Interviewer: The target is the bacterial UPF0235 protein ENO80_14580, with this sequence: MSQWYLKVRLTPRAGRNEVESWDGETLRVRVTAPPAEGQANKACRELLSKALDIPKSAIVLVQGAHSRDKVFRIEQGEPDIVGRFRRQ

The starting nanobody is: QVQLQESGGGLVQTGGSLRLSCKASGRNFSRYTHAWSRQAPGKQREFVASISGSGGSTYYSGSVKGRFTVSRDNAKETVYLQMNDLKPEDSAVYYCAAALAVFPLITNELYDYWGRGTQVTVSS

Modelled complex:
């Protein structure tokens, strides 16, 4: 009810910020920010906040700070909202 | 809001097999990832295996890969752990866990709900 977990594959230094696709288990996310100094992680959280309509404070990076494969804890909403990004 | 009840533990000889069951109660069973973890006396709880809500993705610890199989039956709201080729090192209390996630979690600390455990004892 109060929290759920989302796996993200993050591509830094991309041409634009976008939520690319959902394959049923992993949300692919692209950000223009570089990977250094947590910049890509911050940009990813900001983009997720906008795309999911969830406050940034409810999106917590819990695994993968130094990896392109990340796990976020989402502290509101429901997992079904990511289904809108499923590639056809 | 999820309650978990493990069953199927017992005493078995080295090389034997055992099947554990975890009955879940609560809403939205198919949205929960489940795991099996185990804890032997004097040791920290060790992740064993996990399975996504759909059952399409599984992960295994290196110590059990090839010998254990996690599966689920969403209609029965039950998760299983088939344990083959059991060794004395597999002796432990086995716990079922759940978290609301769309992929298999492999970290014990991320699981929100835990059962009370079932004892597995493998004799030499």
């Amino acid at each position: 009810m109060s929290q759920w977990y989302l796996k993200v594959r993050l591509t830094p230094r991309a041409g634009r910020n976008e939520v690319e696709s959902w394959d049923g288990e992993t949300l692919r996310v692209r950000v223009t920010a570089p990977p250094a100094e947590g910049q890509a992680n911050k940009a990813c959280r900001e983009l997720l906040s906008k795309a999911l309509d969830i406050p940034k404070s409810a999106i917590v990076l819990v695994q993968g700070a130094h990896s392109r494969d990340k796990v976020f804890r989402i502290e509101q909403g429901e997992p079904d909202i990511v289904g809108r990004f499923r590639r056809q | 809001q999820v309650q978990l009840q493990e069953s199927g533990g017992g005493l078995v000889q080295t090389g034997g097999s055992l099947r554990l069951s975890c009955k879940a109660s609560g809403r939205n069973f198919s949205r929960y990832t489940h795991a099996w973890s185990r804890q032997a006396p004097g040791k920290q709880r060790e992740f064993v295996a996990s399975i996504s809500g759909s059952g399409g993705s599984t992960y295994y610890s290196g110590s059990v890969k090839g010998r254990f199989t996690v599966s689920r039956d969403n209609a029965k709201e039950t998760v299983y752990l088939q344990m083959n080729d059991l060794k004395p090192e597999d002796s432990a209390v086995y716990y079922c866990a759940a978290a609301l996630a769309v992929f298999p979690l492999i970290t014990n600390e991320l699981y929100d709900y835990w059962g009370r455990g079932t004892q597995v004892t493998v004799s030499s």

Designer: Every structure and binding effect here is computed, and none is measured.

Interviewer: Numbering each chain sequentially, the first mutant combines Arg31Gln in the binder's CDR1 with Phe103Met in CDR3. Arg31 forms salt bridges with target Glu78 and Asp80, and Phe103 lies against target Tyr5, Leu6, Lys7 and Val71. Is the pair harmful or helpful?

Designer: Very harmful, by prediction, so the starting design remains our reference. The mutant finds no reliable binding position. Glutamine lacks arginine's charge and methionine lacks the flat ring, so either could be responsible.

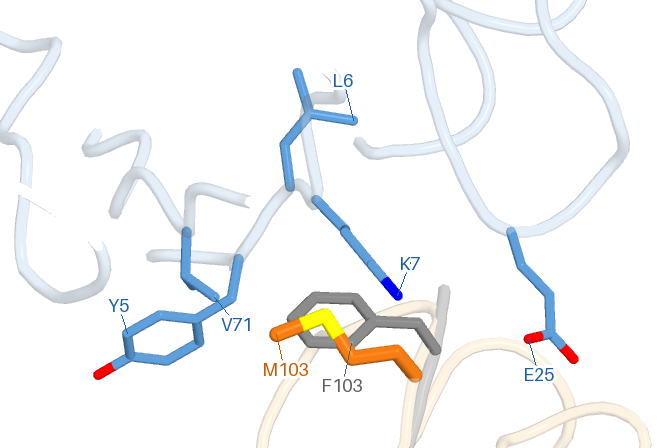
Phe103Met near target Tyr5, Leu6, Lys7 and Val71, with the old side chain gray, the new one orange and target residues blue. The close-ups each come from a single predicted structure, whose polar contacts are dashed; some don't hold up in repeat predictions, and the text doesn't count them.

Interviewer: Does Phe103Ile alone, replacing the ring that meets those four strand residues, enhance binding?

Designer: No, predicted binding drops sharply, and the complex becomes uncertain. Isoleucine is also hydrophobic, but shorter and branched near the backbone, so it probably cannot cover the same surface.

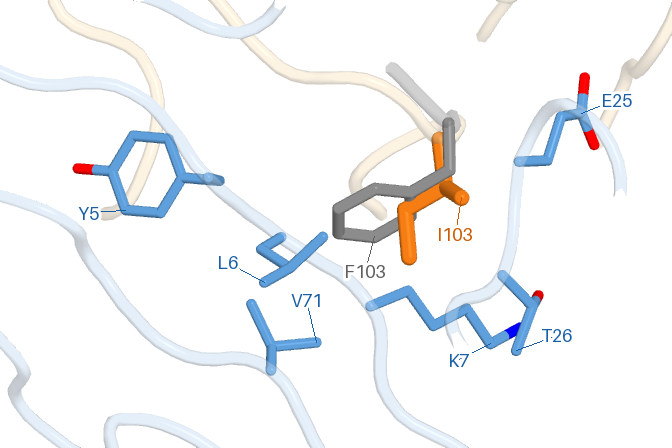
Phe103Ile laid onto the reference pose, near target Tyr5, Leu6, Lys7 and Val71.

Interviewer: Leu105 in CDR3 rests against target Tyr5. What does Leu105Trp do to affinity?

Designer: It greatly reduces the predicted affinity. No convincing pose emerges, so I can only infer that tryptophan is too bulky for the space beside Tyr5.

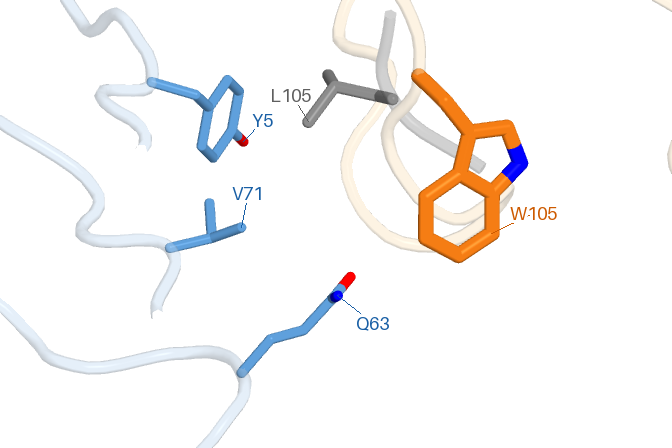
Leu105Trp near target Tyr5, Gln63 and Val71.

Interviewer: Next, Phe103Ile, at that same strand patch, joins Thr107Val in CDR3. Thr107 hydrogen-bonds to target Gln63. True or false: the pair strengthens binding.

Designer: False; predicted binding is far weaker, again without a dependable pose. Valine cannot make threonine's hydrogen bond, but Phe103Ile is damaging enough alone that this says little about position 107.

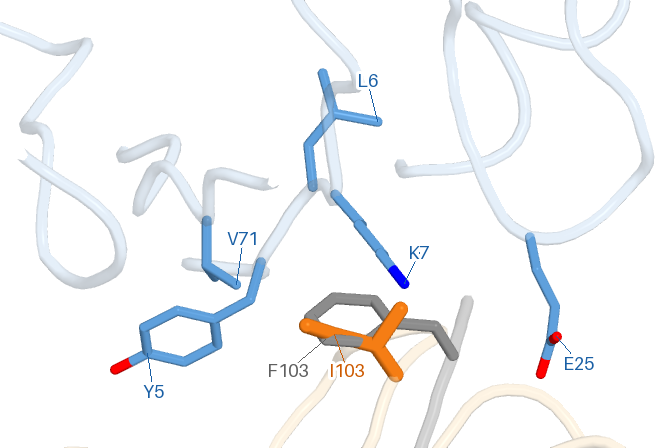
Phe103Ile in the double mutant, near target Tyr5, Leu6, Lys7 and Val71.

Interviewer: Val102 in CDR3 touches target Trp22. Tell me whether Val102Tyr gains or loses affinity.

Designer: It gains a great deal of predicted affinity and becomes the reference. Tyrosine keeps the Trp22 contact, reaches Pro79 and Val82 in a target helix, and hydrogen-bonds to the Pro79 backbone. Spanning that hydrophobic surface probably outweighs the accompanying loss of the salt bridge between binder Arg31 and target Glu78.

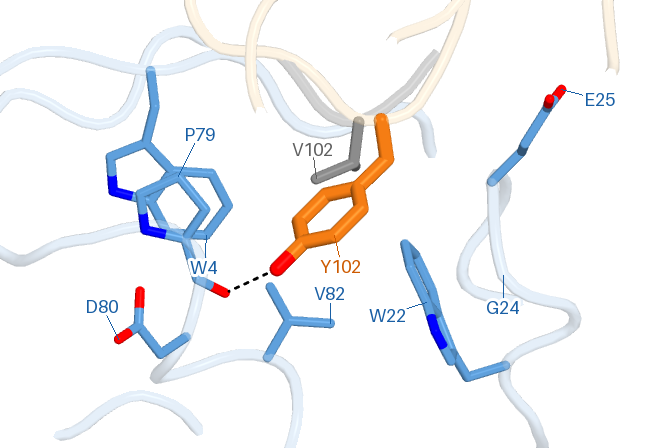
Val102Tyr near target Trp22, Pro79 and Val82.

Interviewer: Leu110 in CDR3 contacts target Tyr5, Val62 and Gln63, and its backbone hydrogen-bonds to Tyr5. Is Leu110Ile harmful or helpful?

Designer: Strongly harmful, the prediction suggests. Isoleucine keeps the backbone bond and still meets Tyr5 and Gln63, but loses Val62. Binder Asp112 gains a hydrogen bond to Tyr5, apparently without compensating. Moving the branch toward the backbone seems to spoil the fit.

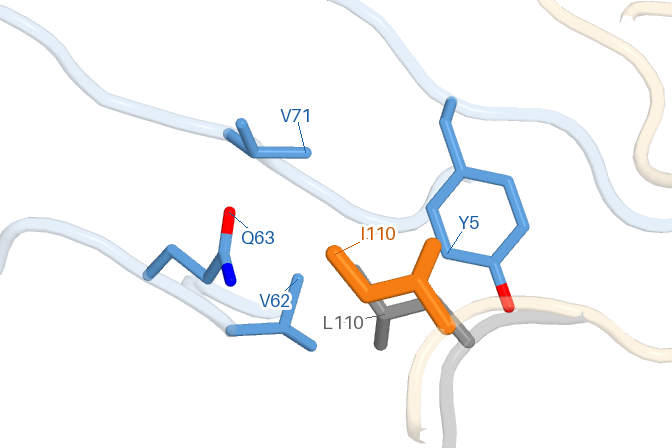
Leu110Ile near target Tyr5, Val62 and Gln63.

Interviewer: The binder's Tyr102 spans target Trp22, Pro79 and Val82 and bonds to the Pro79 backbone. Does Tyr102Leu enhance binding?

Designer: No, predicted binding is essentially unaltered, and the reference keeps tyrosine. Leucine reaches Trp22 and Pro79, giving up Val82 and the hydrogen bond, while binder Arg31 regains target Glu78. Hydrophobic reach to Pro79 may matter more than the hydroxyl, though the restored salt bridge could offset a loss.

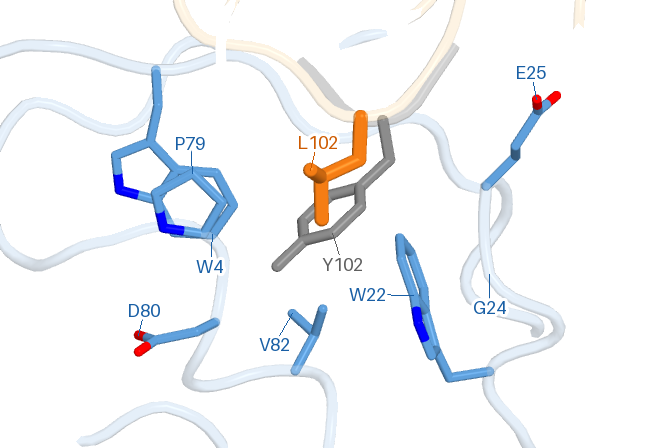
Tyr102Leu near target Trp22, Pro79 and Val82.

Interviewer: Ala101 in CDR3 only grazes target Tyr5. What does Ala101Asp do to affinity?

Designer: It lowers the predicted affinity drastically, leaving no trustworthy pose. The neighboring binder residues lie against hydrophobic surface, where partly burying a charge would probably be costly.

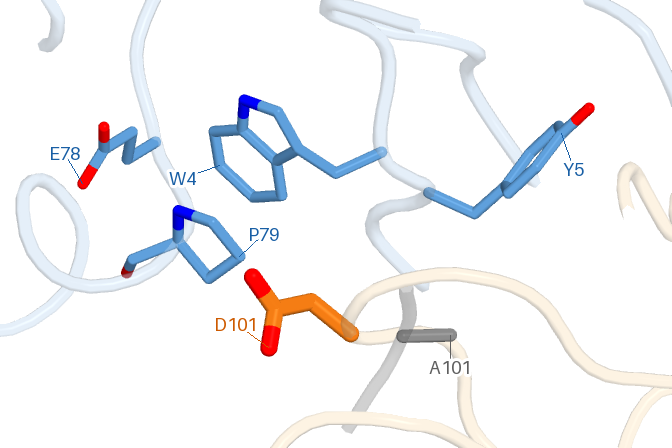
Ala101Asp laid onto the reference pose, near target Trp4, Tyr5, Glu78 and Pro79.

Interviewer: In CDR2, neither Ser54 nor Gly55 has a lasting contact with the target. True or false: Ser54Phe with Gly55Arg strengthens binding.

Designer: True, predicted binding improves, and this becomes the reference. Phe54 settles against target Trp22, Gly24 and Arg86. Arg55 hydrogen-bonds to the backbone of target Asp23 and lies along Glu25. That acidic loop should suit arginine, although the target's Arg86 puts a like charge nearby. The added contacts plausibly explain the gain, but neither mutation can be credited separately.

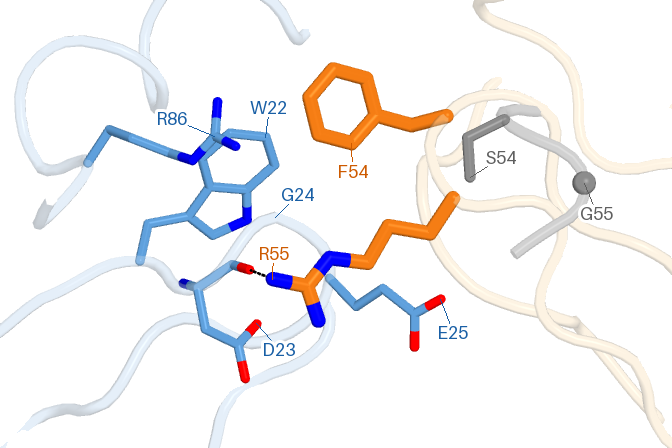
Ser54Phe and Gly55Arg near target Trp22, Asp23, Gly24, Glu25 and Arg86, with the old binder laid onto the new pose.

Interviewer: Leu100 in CDR3 touches target Trp4 and Pro79 and shares a backbone hydrogen bond with Tyr5. Does Leu100Ile gain or lose affinity?

Designer: It gains predicted affinity and is the new reference. Isoleucine keeps all those interactions, and binder Arg31 now also rests against Pro79. Residues branched near the backbone favor extended conformations, which might steady the pairing with the target strand, but the contacts hardly explain the gain.

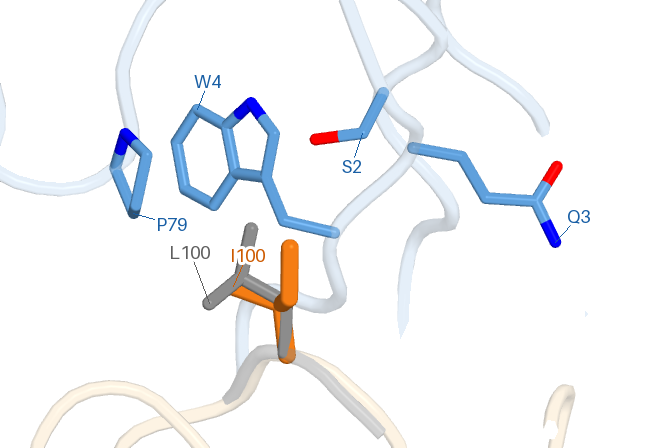
Leu100Ile near target Trp4 and Pro79.

Interviewer: Is Thr107Ile, replacing the binder hydroxyl that bonds to target Gln63, harmful or helpful?

Designer: Neither, as modelled, so threonine stays. Isoleucine merely brushes Gln63, and binder Leu110 loses its contact with that residue too. The hydrogen bond seems to contribute little, perhaps because water can satisfy Gln63 equally well.

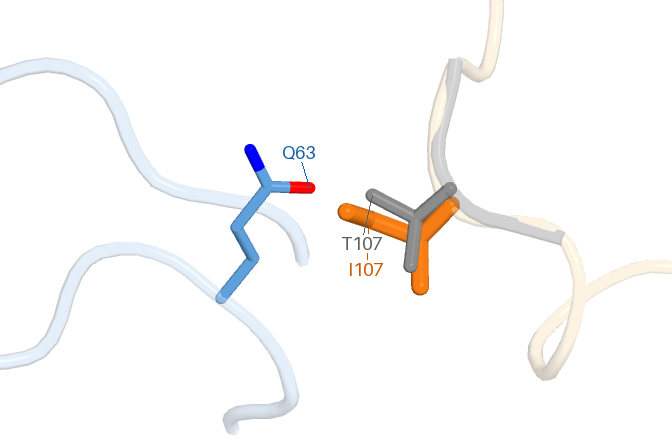
Thr107Ile beside target Gln63.

Interviewer: Pro104 in CDR3 makes only glancing contact with target Glu25. Does Pro104Asp enhance binding?

Designer: No, it greatly reduces predicted binding. Aspartate puts a negative charge near Glu25, and binder Leu105 loses target Tyr5, although Tyr102 recovers a bond to the target's Pro79 backbone. Repulsion is a likely cause, and removing proline may also loosen the loop.

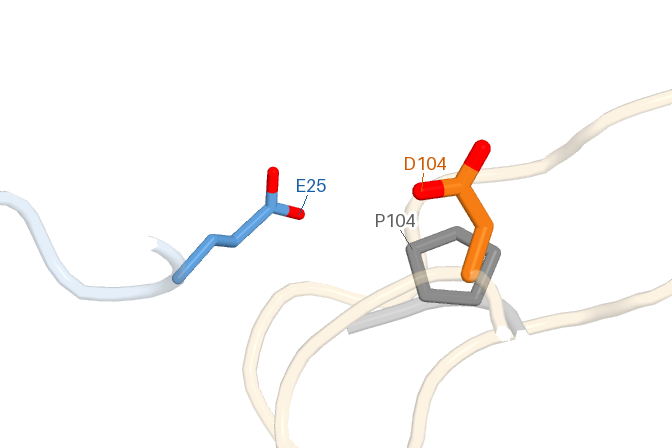
Pro104Asp beside target Glu25.

Interviewer: In the current reference, binder Tyr102 still covers target Trp22, Pro79 and Val82, and hydrogen-bonds to Asp80. What does Tyr102Ile do to affinity?

Designer: It cuts the predicted affinity severely. Isoleucine touches only Trp22, and binder Leu110 loses target Gln63. Like the original valine, it falls short of Pro79, which both tyrosine and leucine reach. That points to reach as the requirement, although leucine was compared in an earlier background.

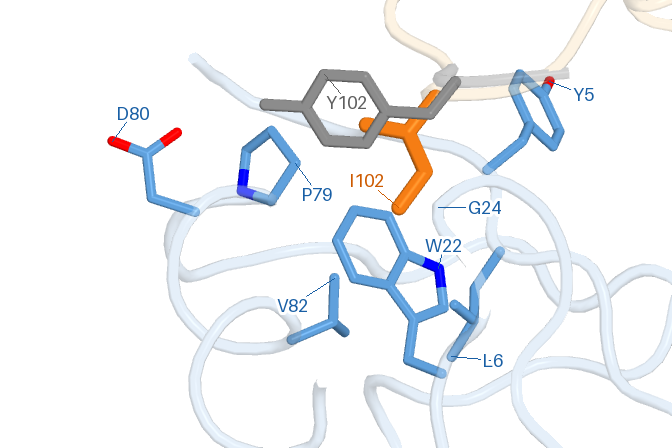
Tyr102Ile near target Trp22, Pro79, Asp80 and Val82.

Interviewer: Now Tyr102Ser, replacing that same ring, comes with Ser57Gly in CDR2. Ser57 hydrogen-bonds to target Glu25. True or false: together they strengthen binding.

Designer: False; binding is expected to be much weaker. Gly57 has no stable contact. Ser102 touches target Trp22 and forms hydrogen bonds with the Tyr5 backbone, but loses Pro79, Asp80 and Val82. That fits the need for reach at 102, though losing the Glu25 bond may contribute.

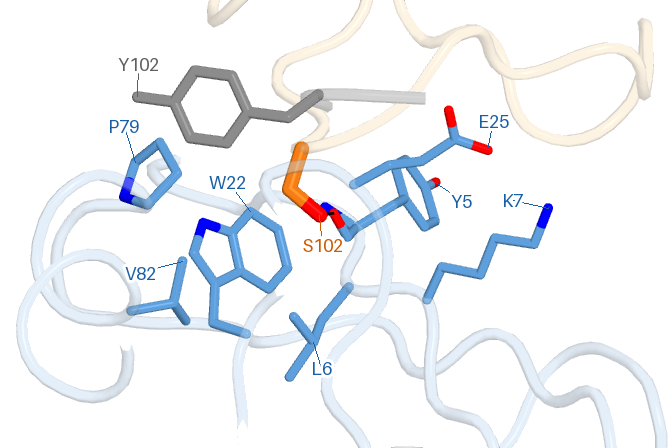
Tyr102Ser near target Tyr5, Trp22, Pro79 and Val82.

Interviewer: Back at binder Ala101, with its light touch on target Tyr5, does Ala101Ser gain or lose affinity?

Designer: It loses predicted affinity, though less dramatically than aspartate does. Serine grazes Tyr5 just as alanine does, so the contacts offer no explanation. Together, the two mutants suggest that this spot dislikes polar groups or extra size.

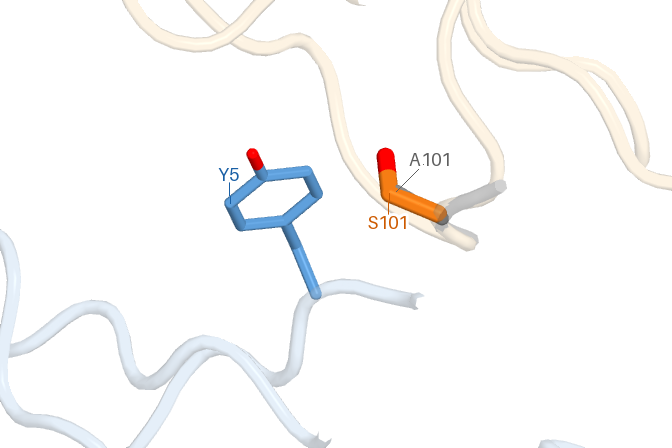
Ala101Ser beside target Tyr5.

Interviewer: Ala99 in CDR3 sits against target Tyr5. Is Ala99Val harmful or helpful?

Designer: Very harmful, according to the prediction. Valine still touches Tyr5, but binder Leu105 loses its contact with that residue and Leu110 loses its backbone bond to it. The extra methyl groups probably crowd the loop around the ring.

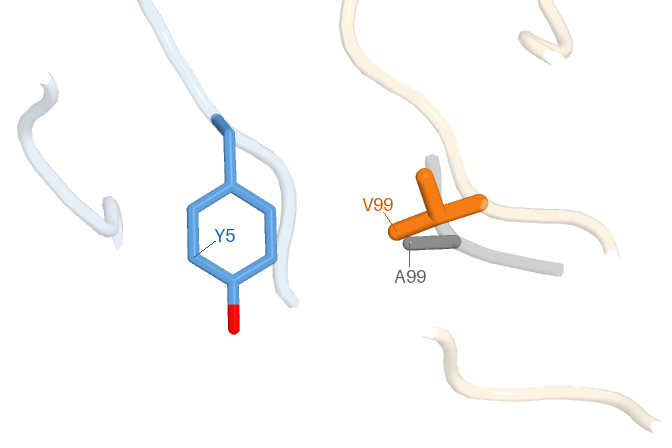
Ala99Val beside target Tyr5.

Interviewer: Which design is best overall?

Designer: The one carrying Ser54Phe, Gly55Arg, Leu100Ile and Val102Tyr. It has a confidently modelled interface and is predicted to bind far better than the start. Its sequence is: QVQLQESGGGLVQTGGSLRLSCKASGRNFSRYTHAWSRQAPGKQREFVASISGFRGSTYYSGSVKGRFTVSRDNAKETVYLQMNDLKPEDSAVYYCAAAIAYFPLITNELYDYWGRGTQVTVSS

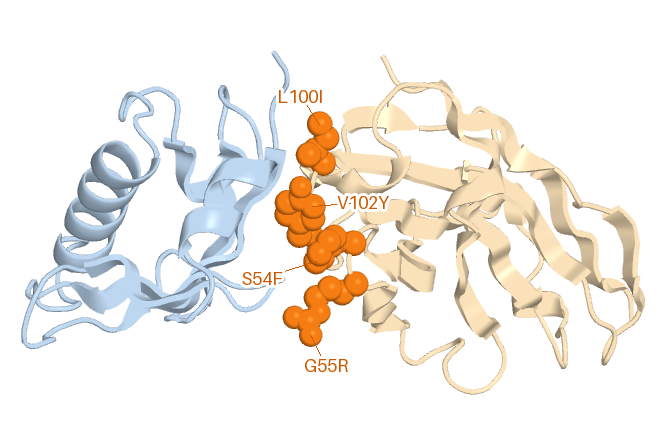
The final complex, with the target pale blue, the binder pale orange and the side chains that differ from the start as orange spheres.

Interviewer: What does this target want from a binder?

Designer: The predictions favor a CDR3 fitted closely around target Tyr5 and its strand. On the binder, that means small alanines at 99 and 101, phenylalanine at 103, and leucines at 105 and 110. Position 100 prefers isoleucine to leucine against target Trp4 and Pro79, while its backbone bonds to Tyr5. Position 102 needs a hydrophobic side chain that spans target Trp22 and Pro79, as tyrosine and leucine do.

Around that core, the best model has binder Arg31 paired with target Glu78 and Asp80, and Ser57 bonded to target Glu25, though neither is changed in isolation. Phe54 and Arg55 are favored as a pair, but only Arg55 keeps steady contacts in the final model, with target Asp23 and Gly24. Binder position 107 accepts threonine or isoleucine.

The predictions argue against extra bulk at binder positions 99 and 105, polar groups at 101, an acid in place of Pro104 near target Glu25, and isoleucine at 102, 103 or 110. Being hydrophobic is not enough at these sites, because each seems to need a particular length and shape.